Designing a nanobody against a Megasphaera histidine kinase

A valine at the very end of the target chain offers a binder two things: a small hydrophobic side chain and a backbone open to hydrogen bonds. It lies where a helix, nearby strands and their loops form one surface. The target is a histidine kinase from Megasphaera, possibly a single domain of it.

Target sequence: MNTKAEKFKAYIDKVDPKAFTVNEMKDDERHSVAFQSGIEVKGQRLPFLVLIDDSIYVMLRIFVATGVVNDGNKAAIYDFINQGNKEYKVFKFYISDNGDIVLDICLPATDDAFDPQLVDAMIRQVAYPYLNDNLTSILEKV

Starting nanobody: DVQLQASGGGSVQAGGSLRLSCVASQNISDFAATGWYRQVPGSQRERVALIYDDKTKYAGSVEGRFTISRDNAKNSIYLQMNNLKPEDSAVYYCRALNGRLYWGQGTQVTVSS

This is the structural model for those sequences.
């Protein structure tokens, strides 16, 4: 397990040991680890990942809705997610090749600078309030 | 895996009414959104009616004539279609979102002049 992933695992074991399912990616050159969980928003459990590897990037990934984007709604969804990207410094909000609406938050950190509490803060203080305020508007467009 | 079964289509004269039903294989209270779509051959499916976060939205062409509703006890979603017009003729599909998108089988609605 890479150094940042070990730090994150030690943190979650201390604060909520059942919050995540931990998956190490075999045969990966960057020793990637996926921490799998979900965010409860408006009665829906949205799948959520923390992706940590040997790079300087920690990626938080939320699957807002899967397979929902088509030619008929793409323009409205694109306009909506563009506003989210403009308003939030850390957002990478996009439509995947499979038509998924995905919200990524990338946290650059070296091993020594990595703070697991910052990951937790991004989930609780940024991603959740945004989704709680905006999921209904997204659902209207799909 | 969610299965949706749509029914209630048929042939009616203009001005008539039909009620479409869609039965889900799991508890519909778990769905983030449910709706009815329709398709004329050679066109994309268009949204007719949507329930999301206890709200409803309708296509402008059916507003005031169609009503979407749900019955959680029967795991069913309904589309009441009143004052039907020939332009409403299409295959109607129910749709549900529970993390991912699920479609029902289509039911044909034919409205004659």
């Amino acid at each position: 397990m890479n150094t940042k992933a070990e730090k994150f695992k030690a943190y979650i074991d201390k604060v909520d040991p059942k919050a995540f399912t931990v998956n190490e990616m075999k045969d990966d050159e960057r020793h990637s680890v996926a921490f799998q969980s979900g965010i409860e928003v408006k009665g829906q459990r949205l799948p959520f990942l923390v992706l940590i590897d040997d790079s300087i990037y920690v990626m938080l990934r939320i699957f807002v809705a899967t397979g929902v984007v088509n030619d008929g709604n793409k323009a409205a969804i694109y306009d909506f997610i563009n506003q989210g990207n403009k308003e939030y410094k850390v957002f990478k909000f996009y439509i995947s090749d499979n038509g998924d609406i995905v919200l990524d938050i990338c946290l650059p950190a070296t091993d020594d600078a990595f703070d697991p509490q910052l990951v937790d803060a991004m989930i609780r203080q940024v991603a959740y309030p945004y989704l709680n305020d905006n999921l209904t508007s997204i659902l209207e467009k799909v | 895996d969610v299965q949706l079964q749509a029914s209630g289509g048929g042939s009616v004269q203009a001005g008539g009414s039909l009620r479409l039903s869609c039965v889900a294989s799991q508890n519909i209270s778990d769905f983030a959104a449910t709706g009815w779509y329709r398709q004329v051959p050679g066109s994309q499916r268009e949204r007719v009616a949507l329930i999301y976060d206890d709200k409803t939205k309708y296509a402008g062409s059916v507003e005031g004539r169609f009503t979407i509703s749900r019955d959680n006890a029967k795991n069913s979603i309904y589309l009441q279609m009143n004052n039907l017009k020939p332009e409403d003729s299409a295959v109607y599909y129910c749709r549900a979102l529970n993390g991912r998108l699920y479609w029902g089988q289509g039911t044909q609605v034919t409205v004659s002049s």

Every structure and change in binding here is a computational prediction, unconfirmed by measurement. Numbering runs sequentially along each chain and follows no antibody scheme.

At the start, the binder's first recognition loop, CDR1, meets target Q44 and L139. CDR2 lies along the helix carrying target T136, L139 and E140, and CDR3 follows the loop from target T66 to V68. Binder Y37, R47 and R95 hydrogen-bond to the backbone of that last valine, V142. Each trial edits the running best, initially this design.

1. What is the net effect on binding of F31K + K55R + L101G? A large predicted loss. Binder F31 and K55 only graze the target, whereas L101 rests against target G67 and pairs its backbone with that of T66. The variant cannot be placed reliably on the target. Glycine may remove packing and make CDR3 too flexible, but its effect cannot be separated from the other edits.

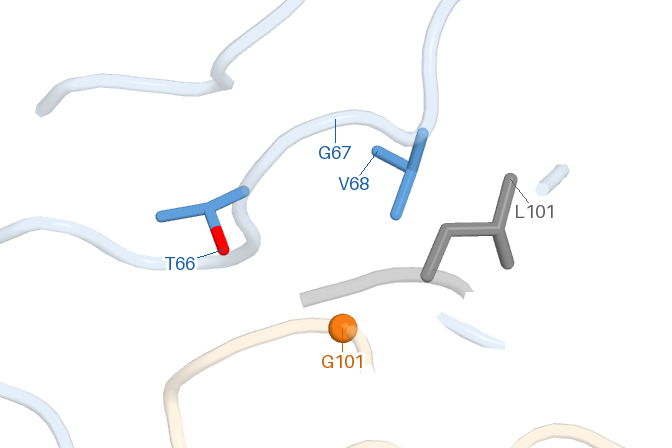
L101G beside target T66, G67 and V68, with the old side chain in gray, the new residue in orange and the target's residues in blue. In every panel, a dashed line is a polar contact in that particular model; only those that persist from model to model count as bonds in the text.

2. What is the expected effect of Y52W? It is expected to diminish binding. Binder Y52, in CDR2, lays its ring against target T136, L139 and E140, and with tryptophan no dependable pose emerges. Both residues are aromatic, so the size or shape of the ring probably matters on this helix.

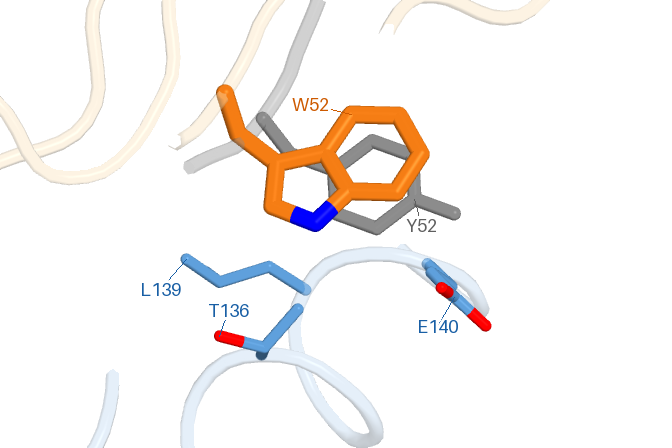
Y52W beside target T136, L139 and E140.

3. Does T34L + L97V + L101E lose or gain affinity relative to the running best? It is predicted to lose affinity. Binder T34 has no lasting target contact, while L97 and L101 lean on target V68 and G67 respectively. The variant's placement is uncertain. A charged glutamate may suit that uncharged loop poorly, though any of the edits could be responsible.

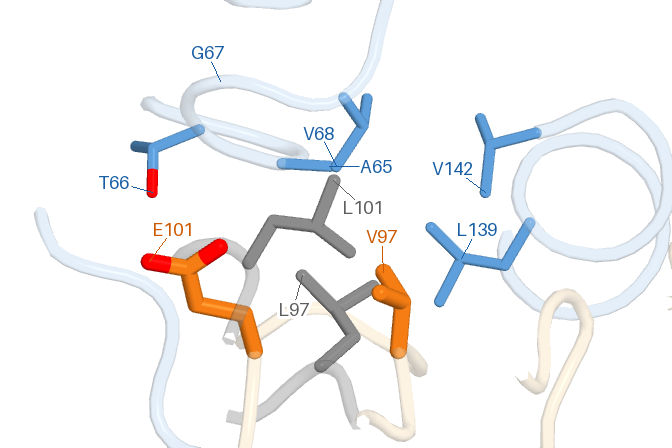
L97V + L101E with target A65 to V68, L139 and V142.

4. Weaker or stronger: the binder with A33V + L97V + G99Q? Much stronger, by prediction, and it becomes the running best. Binder A33 has no steady partner, but V33 reaches target L139 and E140, and position 97 trades target V68 for L139. Q99 keeps glycine's backbone pairing with target T66, packs against L46, P47 and A65, and hydrogen-bonds to Q44, T66 and the backbone of F63. Covering the helix leucine and reaching into the strands plausibly outweigh what is lost: binder A32's packing on target L139, and the hydrogen bonds from binder Y37 and Q44 to target V142 and D71. No edit can take the credit alone.

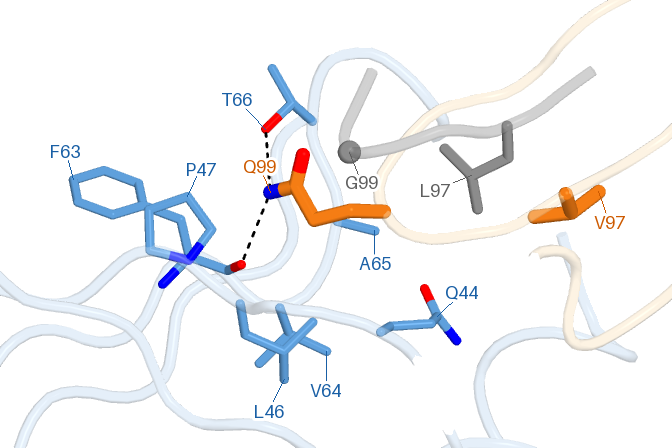
G99Q + L97V with target Q44, L46, P47 and F63 to T66.

5. Does Y52V + V97T + L101F favour binding or disfavour it? The prediction strongly disfavours it, and gives no trustworthy pose. Y52V removes the ring covering target T136 and E140, and V97T introduces a hydroxyl where valine meets the hydrophobic target L139. L101F enlarges a residue that now only brushes target V68 and V142. Poorer packing on the helix is one plausible cause.

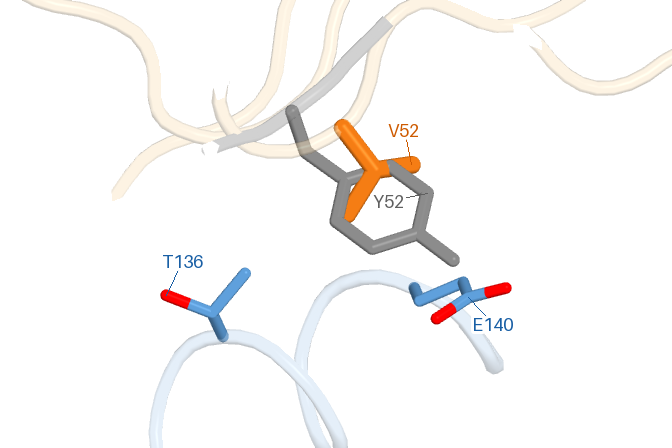
Y52V beside target T136 and E140.

6. In the model, does R95M + N98T + Q99F tighten or loosen the complex? It loosens it greatly. In CDR3, R95 hydrogen-bonds to the backbone of target V142, N98 rests on target Q44, and Q99 bonds to target F63 and T66. The new contacts cannot be read with confidence, but methionine and phenylalanine side chains cannot donate hydrogen bonds, which may explain the loss.

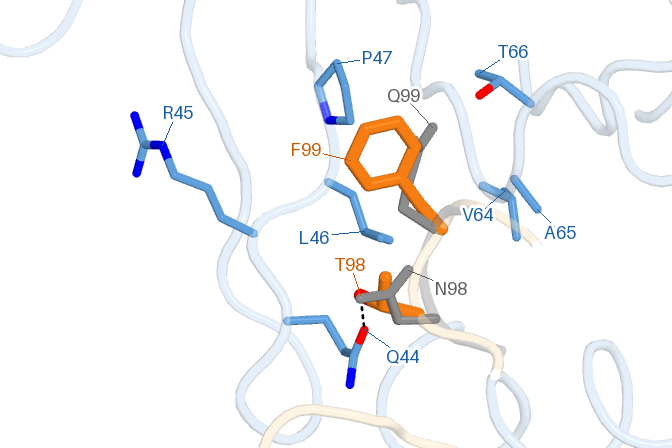
Q99F + N98T with target Q44 to P47 and V64 to T66.

7. What is the net effect when the running best takes N98K? A large loss in predicted binding. The lysine lies against target Q44, as the asparagine does, and binder L101 even gains packing on target V142. The contacts do not explain this result, although the added length or charge might be unwelcome in this part of CDR3.

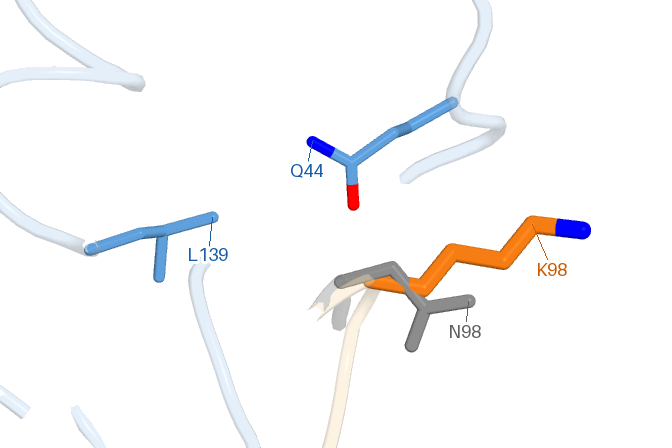
N98K beside target Q44 and L139.

8. What should we expect of D53L + N98E + R100Y? It is expected to diminish binding sharply. Binder D53 forms a salt bridge with target K42, which leucine cannot do, and N98 and R100 rest on target Q44 and T66. Losing the charge pair is a reasonable suspect, but with simultaneous edits and no reliable pose, the cause stays open.

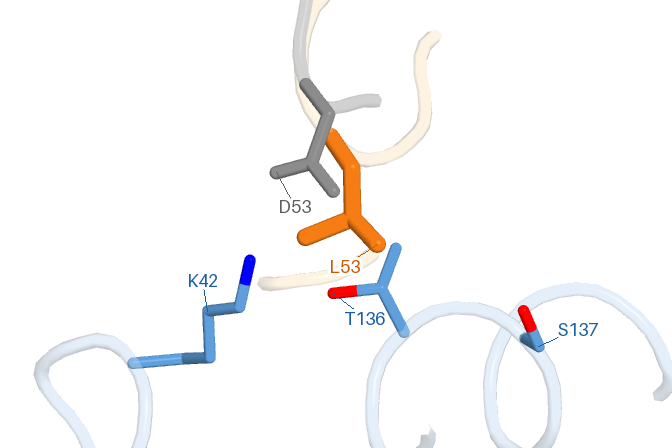
D53L, with the variant superimposed on the earlier design's pose, near target K42, T136 and S137.

9. Is affinity gained or lost with V33I? It is lost, according to the prediction. Isoleucine touches target L139 and E140 just as valine does. Nearby, binder Y52 gains a hydrogen bond to target E140, while binder D53 loses its salt bridge to target K42. One extra carbon in CDR1 may be enough to shift how CDR2 sits.

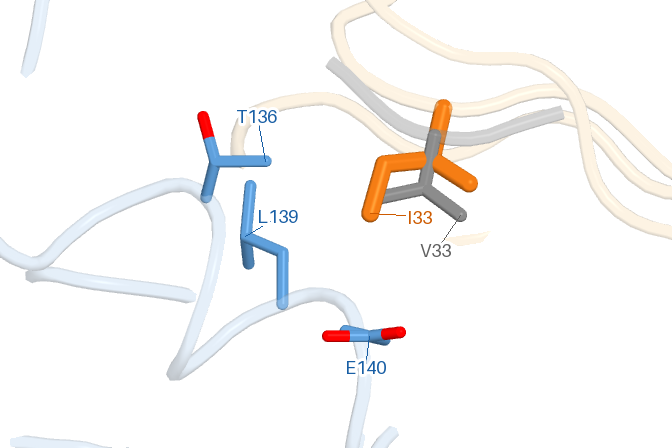
V33I beside target T136, L139 and E140.

10. Is the binder with A32L weaker or stronger? Stronger in the model, and the edit joins the running best. Alanine scarcely reaches target Q44, T136 and L139, whereas leucine settles against K42, Q44, L135 and L139. Binder Q99 also picks up target V64. The leucine appears to fill a space between helix and strand, meeting the target's leucines and the carbon stems of its polar side chains.

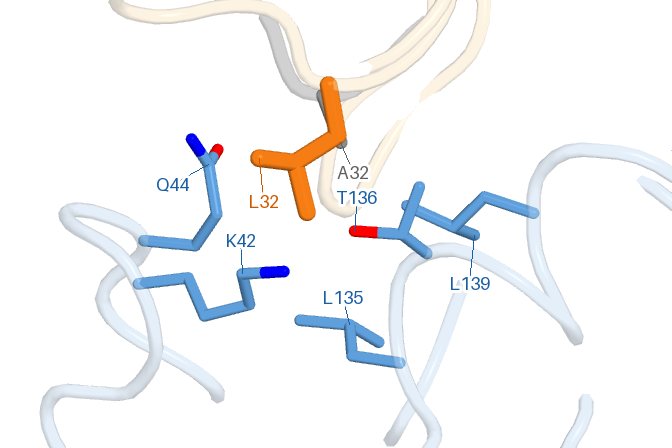
A32L among target K42, Q44, L135, T136 and L139.

11. Does L101I favour binding or disfavour it? Neither, the prediction suggests, so the running best keeps L101. Isoleucine sits more closely against target V68 and V142. However, binder N98 loses its packing on target Q44, and Q99 loses target V64 and A65. The gain in one part of CDR3 may be cancelled in another.

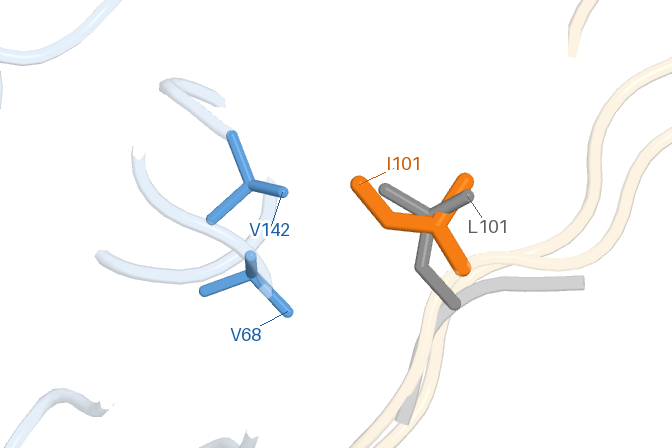
L101I beside target V68 and V142.

12. Does L32F + V97M + R100Y tighten or loosen the modelled complex? It loosens it severely, leaving the binder's position in doubt. Binder L32 and V97 both meet target L139, and R100 lies on target T66. Enlarging both residues around the same leucine could crowd it, though R100Y may contribute too.

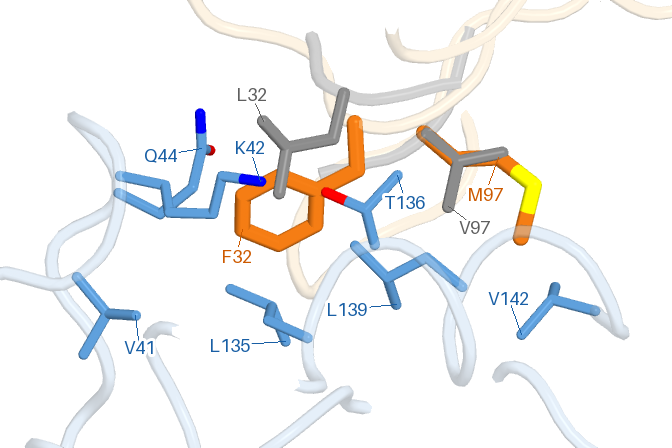
L32F + V97M, with the variant superimposed on the earlier design's pose, near target K42, Q44, L135, L139 and V142.

13. What is the net effect of D30A on binding? Essentially none is predicted, and D30 stays. This CDR1 residue hydrogen-bonds to target Q44 through its own backbone, and alanine does the same. The acidic side chain therefore seems to add little.

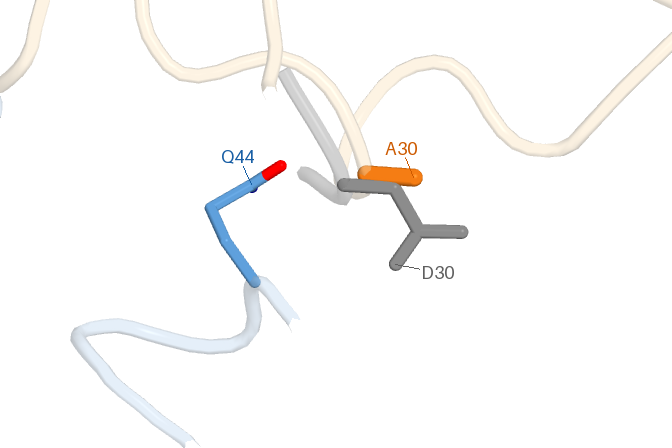
D30A beside target Q44.

14. What is S29N expected to do to binding? It is expected to have about no effect, and it is not carried forward. Neither serine nor asparagine holds a steady target contact from this part of CDR1, so the exchange probably matters little to the interface, even though binder Q99 slips off target V64.

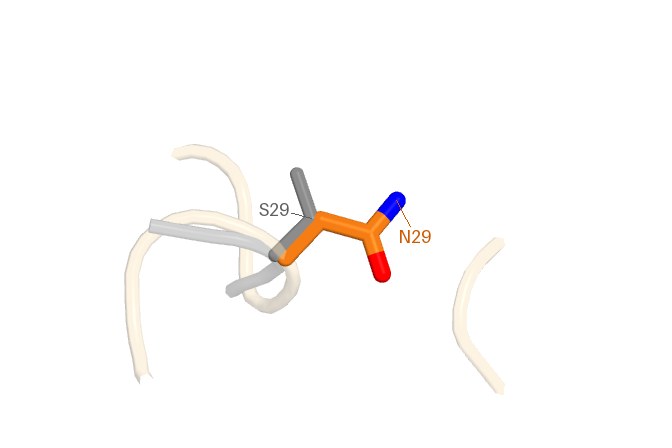
S29N, with no target residue near enough to be drawn.

15. Does L32H + L50E + Y52W lose or gain affinity? It loses a great deal of predicted affinity. Binder H32 hydrogen-bonds to target Q44 and T136, but sets a polar ring against L135 and L139. Binder E50 brings a negative charge close to target E140, and W52 keeps E140 but lacks tyrosine's packing on T136. Target Q44 also exchanges its backbone partner, binder D30, for Q99. Charge repulsion and poorer hydrophobic fit may together outweigh the new bonds.

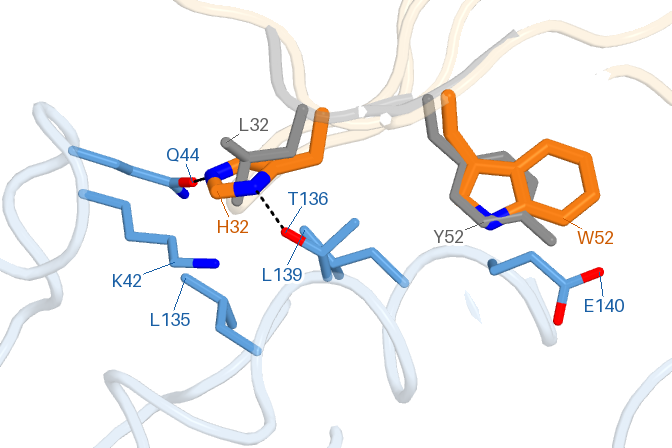
L32H + Y52W with target K42, Q44, L135, T136, L139 and E140.

16. Weaker or stronger with D30N + V33S + L101V? Far weaker, as computed, with no settled pose. Binder D30 uses its backbone and L101 only skims target V68 and V142, and each position has tolerated another substitution. Suspicion thus falls on V33S, which puts a small polar group where valine covers target L139 and E140, but the trial does not isolate it.

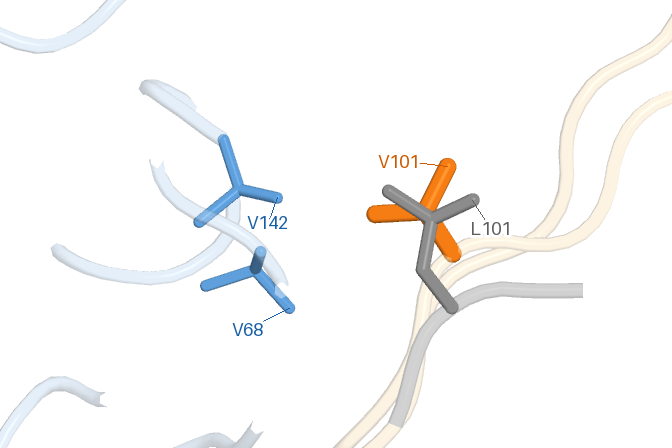
L101V beside target V68 and V142.

17. Is binding favoured or disfavoured by L32W? Heavily disfavoured in the prediction. Tryptophan keeps leucine's partners, adds target L46 and T136, and hydrogen-bonds to the backbone of K42. Binder L50 and D53 gain contacts with the helix as well, while Y52 loses target T136 and Q99 loses target V64. The bulky ring may disturb its neighbours' fit, so touching more of the target need not help.

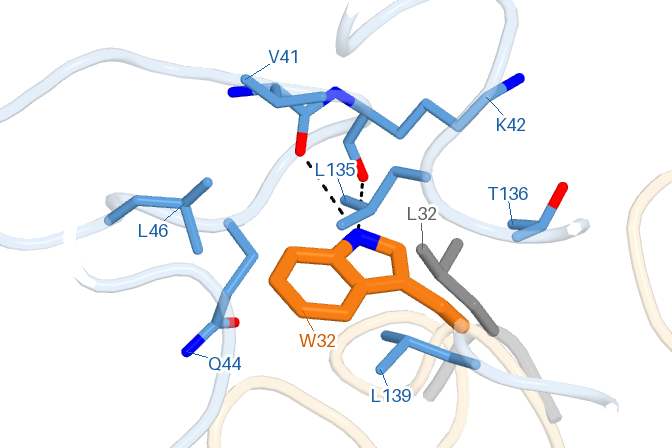
L32W among target K42, Q44, L46, L135, T136 and L139.

18. In the model, does L32Y + Y52N + Q99L tighten or loosen the complex? It loosens it greatly, and no dependable arrangement emerges. Tyrosine adds bulk where binder L32 meets target L135 and L139, asparagine removes the ring from target T136 and E140, and leucine lacks the amide that Q99 offers near target F63 and T66. Each could hurt, and their shares are unknown.

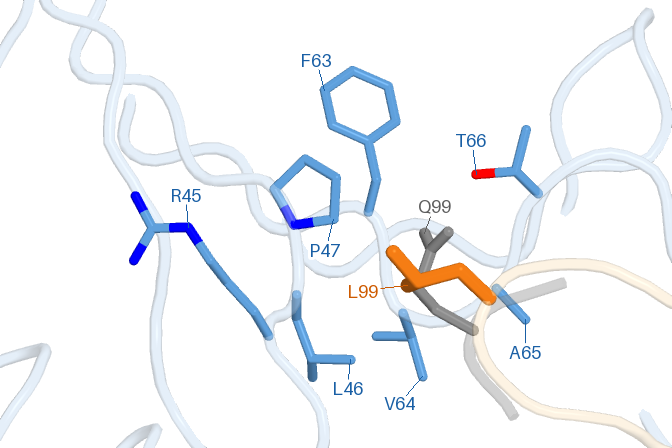
Q99L, with the variant superimposed on the earlier design's pose, near target R45 to P47 and F63 to T66.

The best design overall comes from trial 10 and carries A32L + A33V + L97V + G99Q. It is predicted to bind far better than the start, with moderate confidence in the modelled interface.

Final sequence: DVQLQASGGGSVQAGGSLRLSCVASQNISDFLVTGWYRQVPGSQRERVALIYDDKTKYAGSVEGRFTISRDNAKNSIYLQMNNLKPEDSAVYYCRAVNQRLYWGQGTQVTVSS

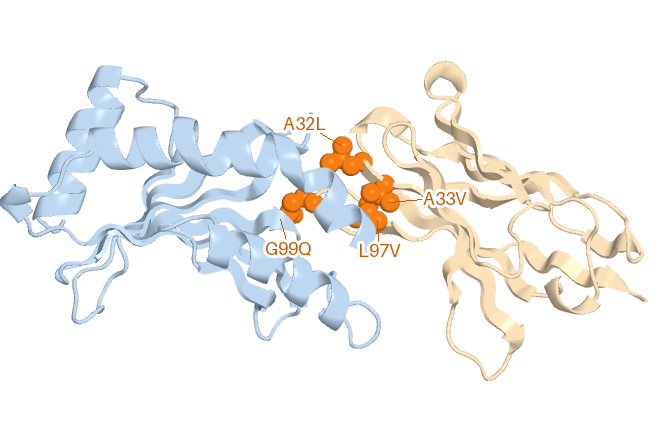
The whole final complex, with the target in pale blue, the binder in pale orange and side chains that differ from the start as orange spheres.

What, then, does this target want? The predictions favour moderately sized hydrophobic side chains around target L139: leucine at binder position 32 and valines at 33 and 97. Only the leucine's benefit is shown by a single edit, as the valines arrive together with Q99. That glutamine appears to suit the target's strands by combining packing with hydrogen bonds to F63 and T66.

Around this centre, the favoured design keeps binder Y52 on the helix, N98 against target Q44 and R100 against target T66. Binder D53 and K57 supply opposite charges for target K42 and E140, while binder R47 and R95 hold the backbone of target V142, although none of these charged residues is tested alone. Binder positions 29, 30 and 101 tolerate the single edits tried, without gain.

The predictions argue against extra bulk at closely fitted positions, namely tryptophan at binder 32 or 52 and even isoleucine at 33, and against lysine at 98. Less directly, they discourage an acid beside target E140, polar groups against target L139, and the removal of hydrogen-bonding side chains at binder 95 and 99.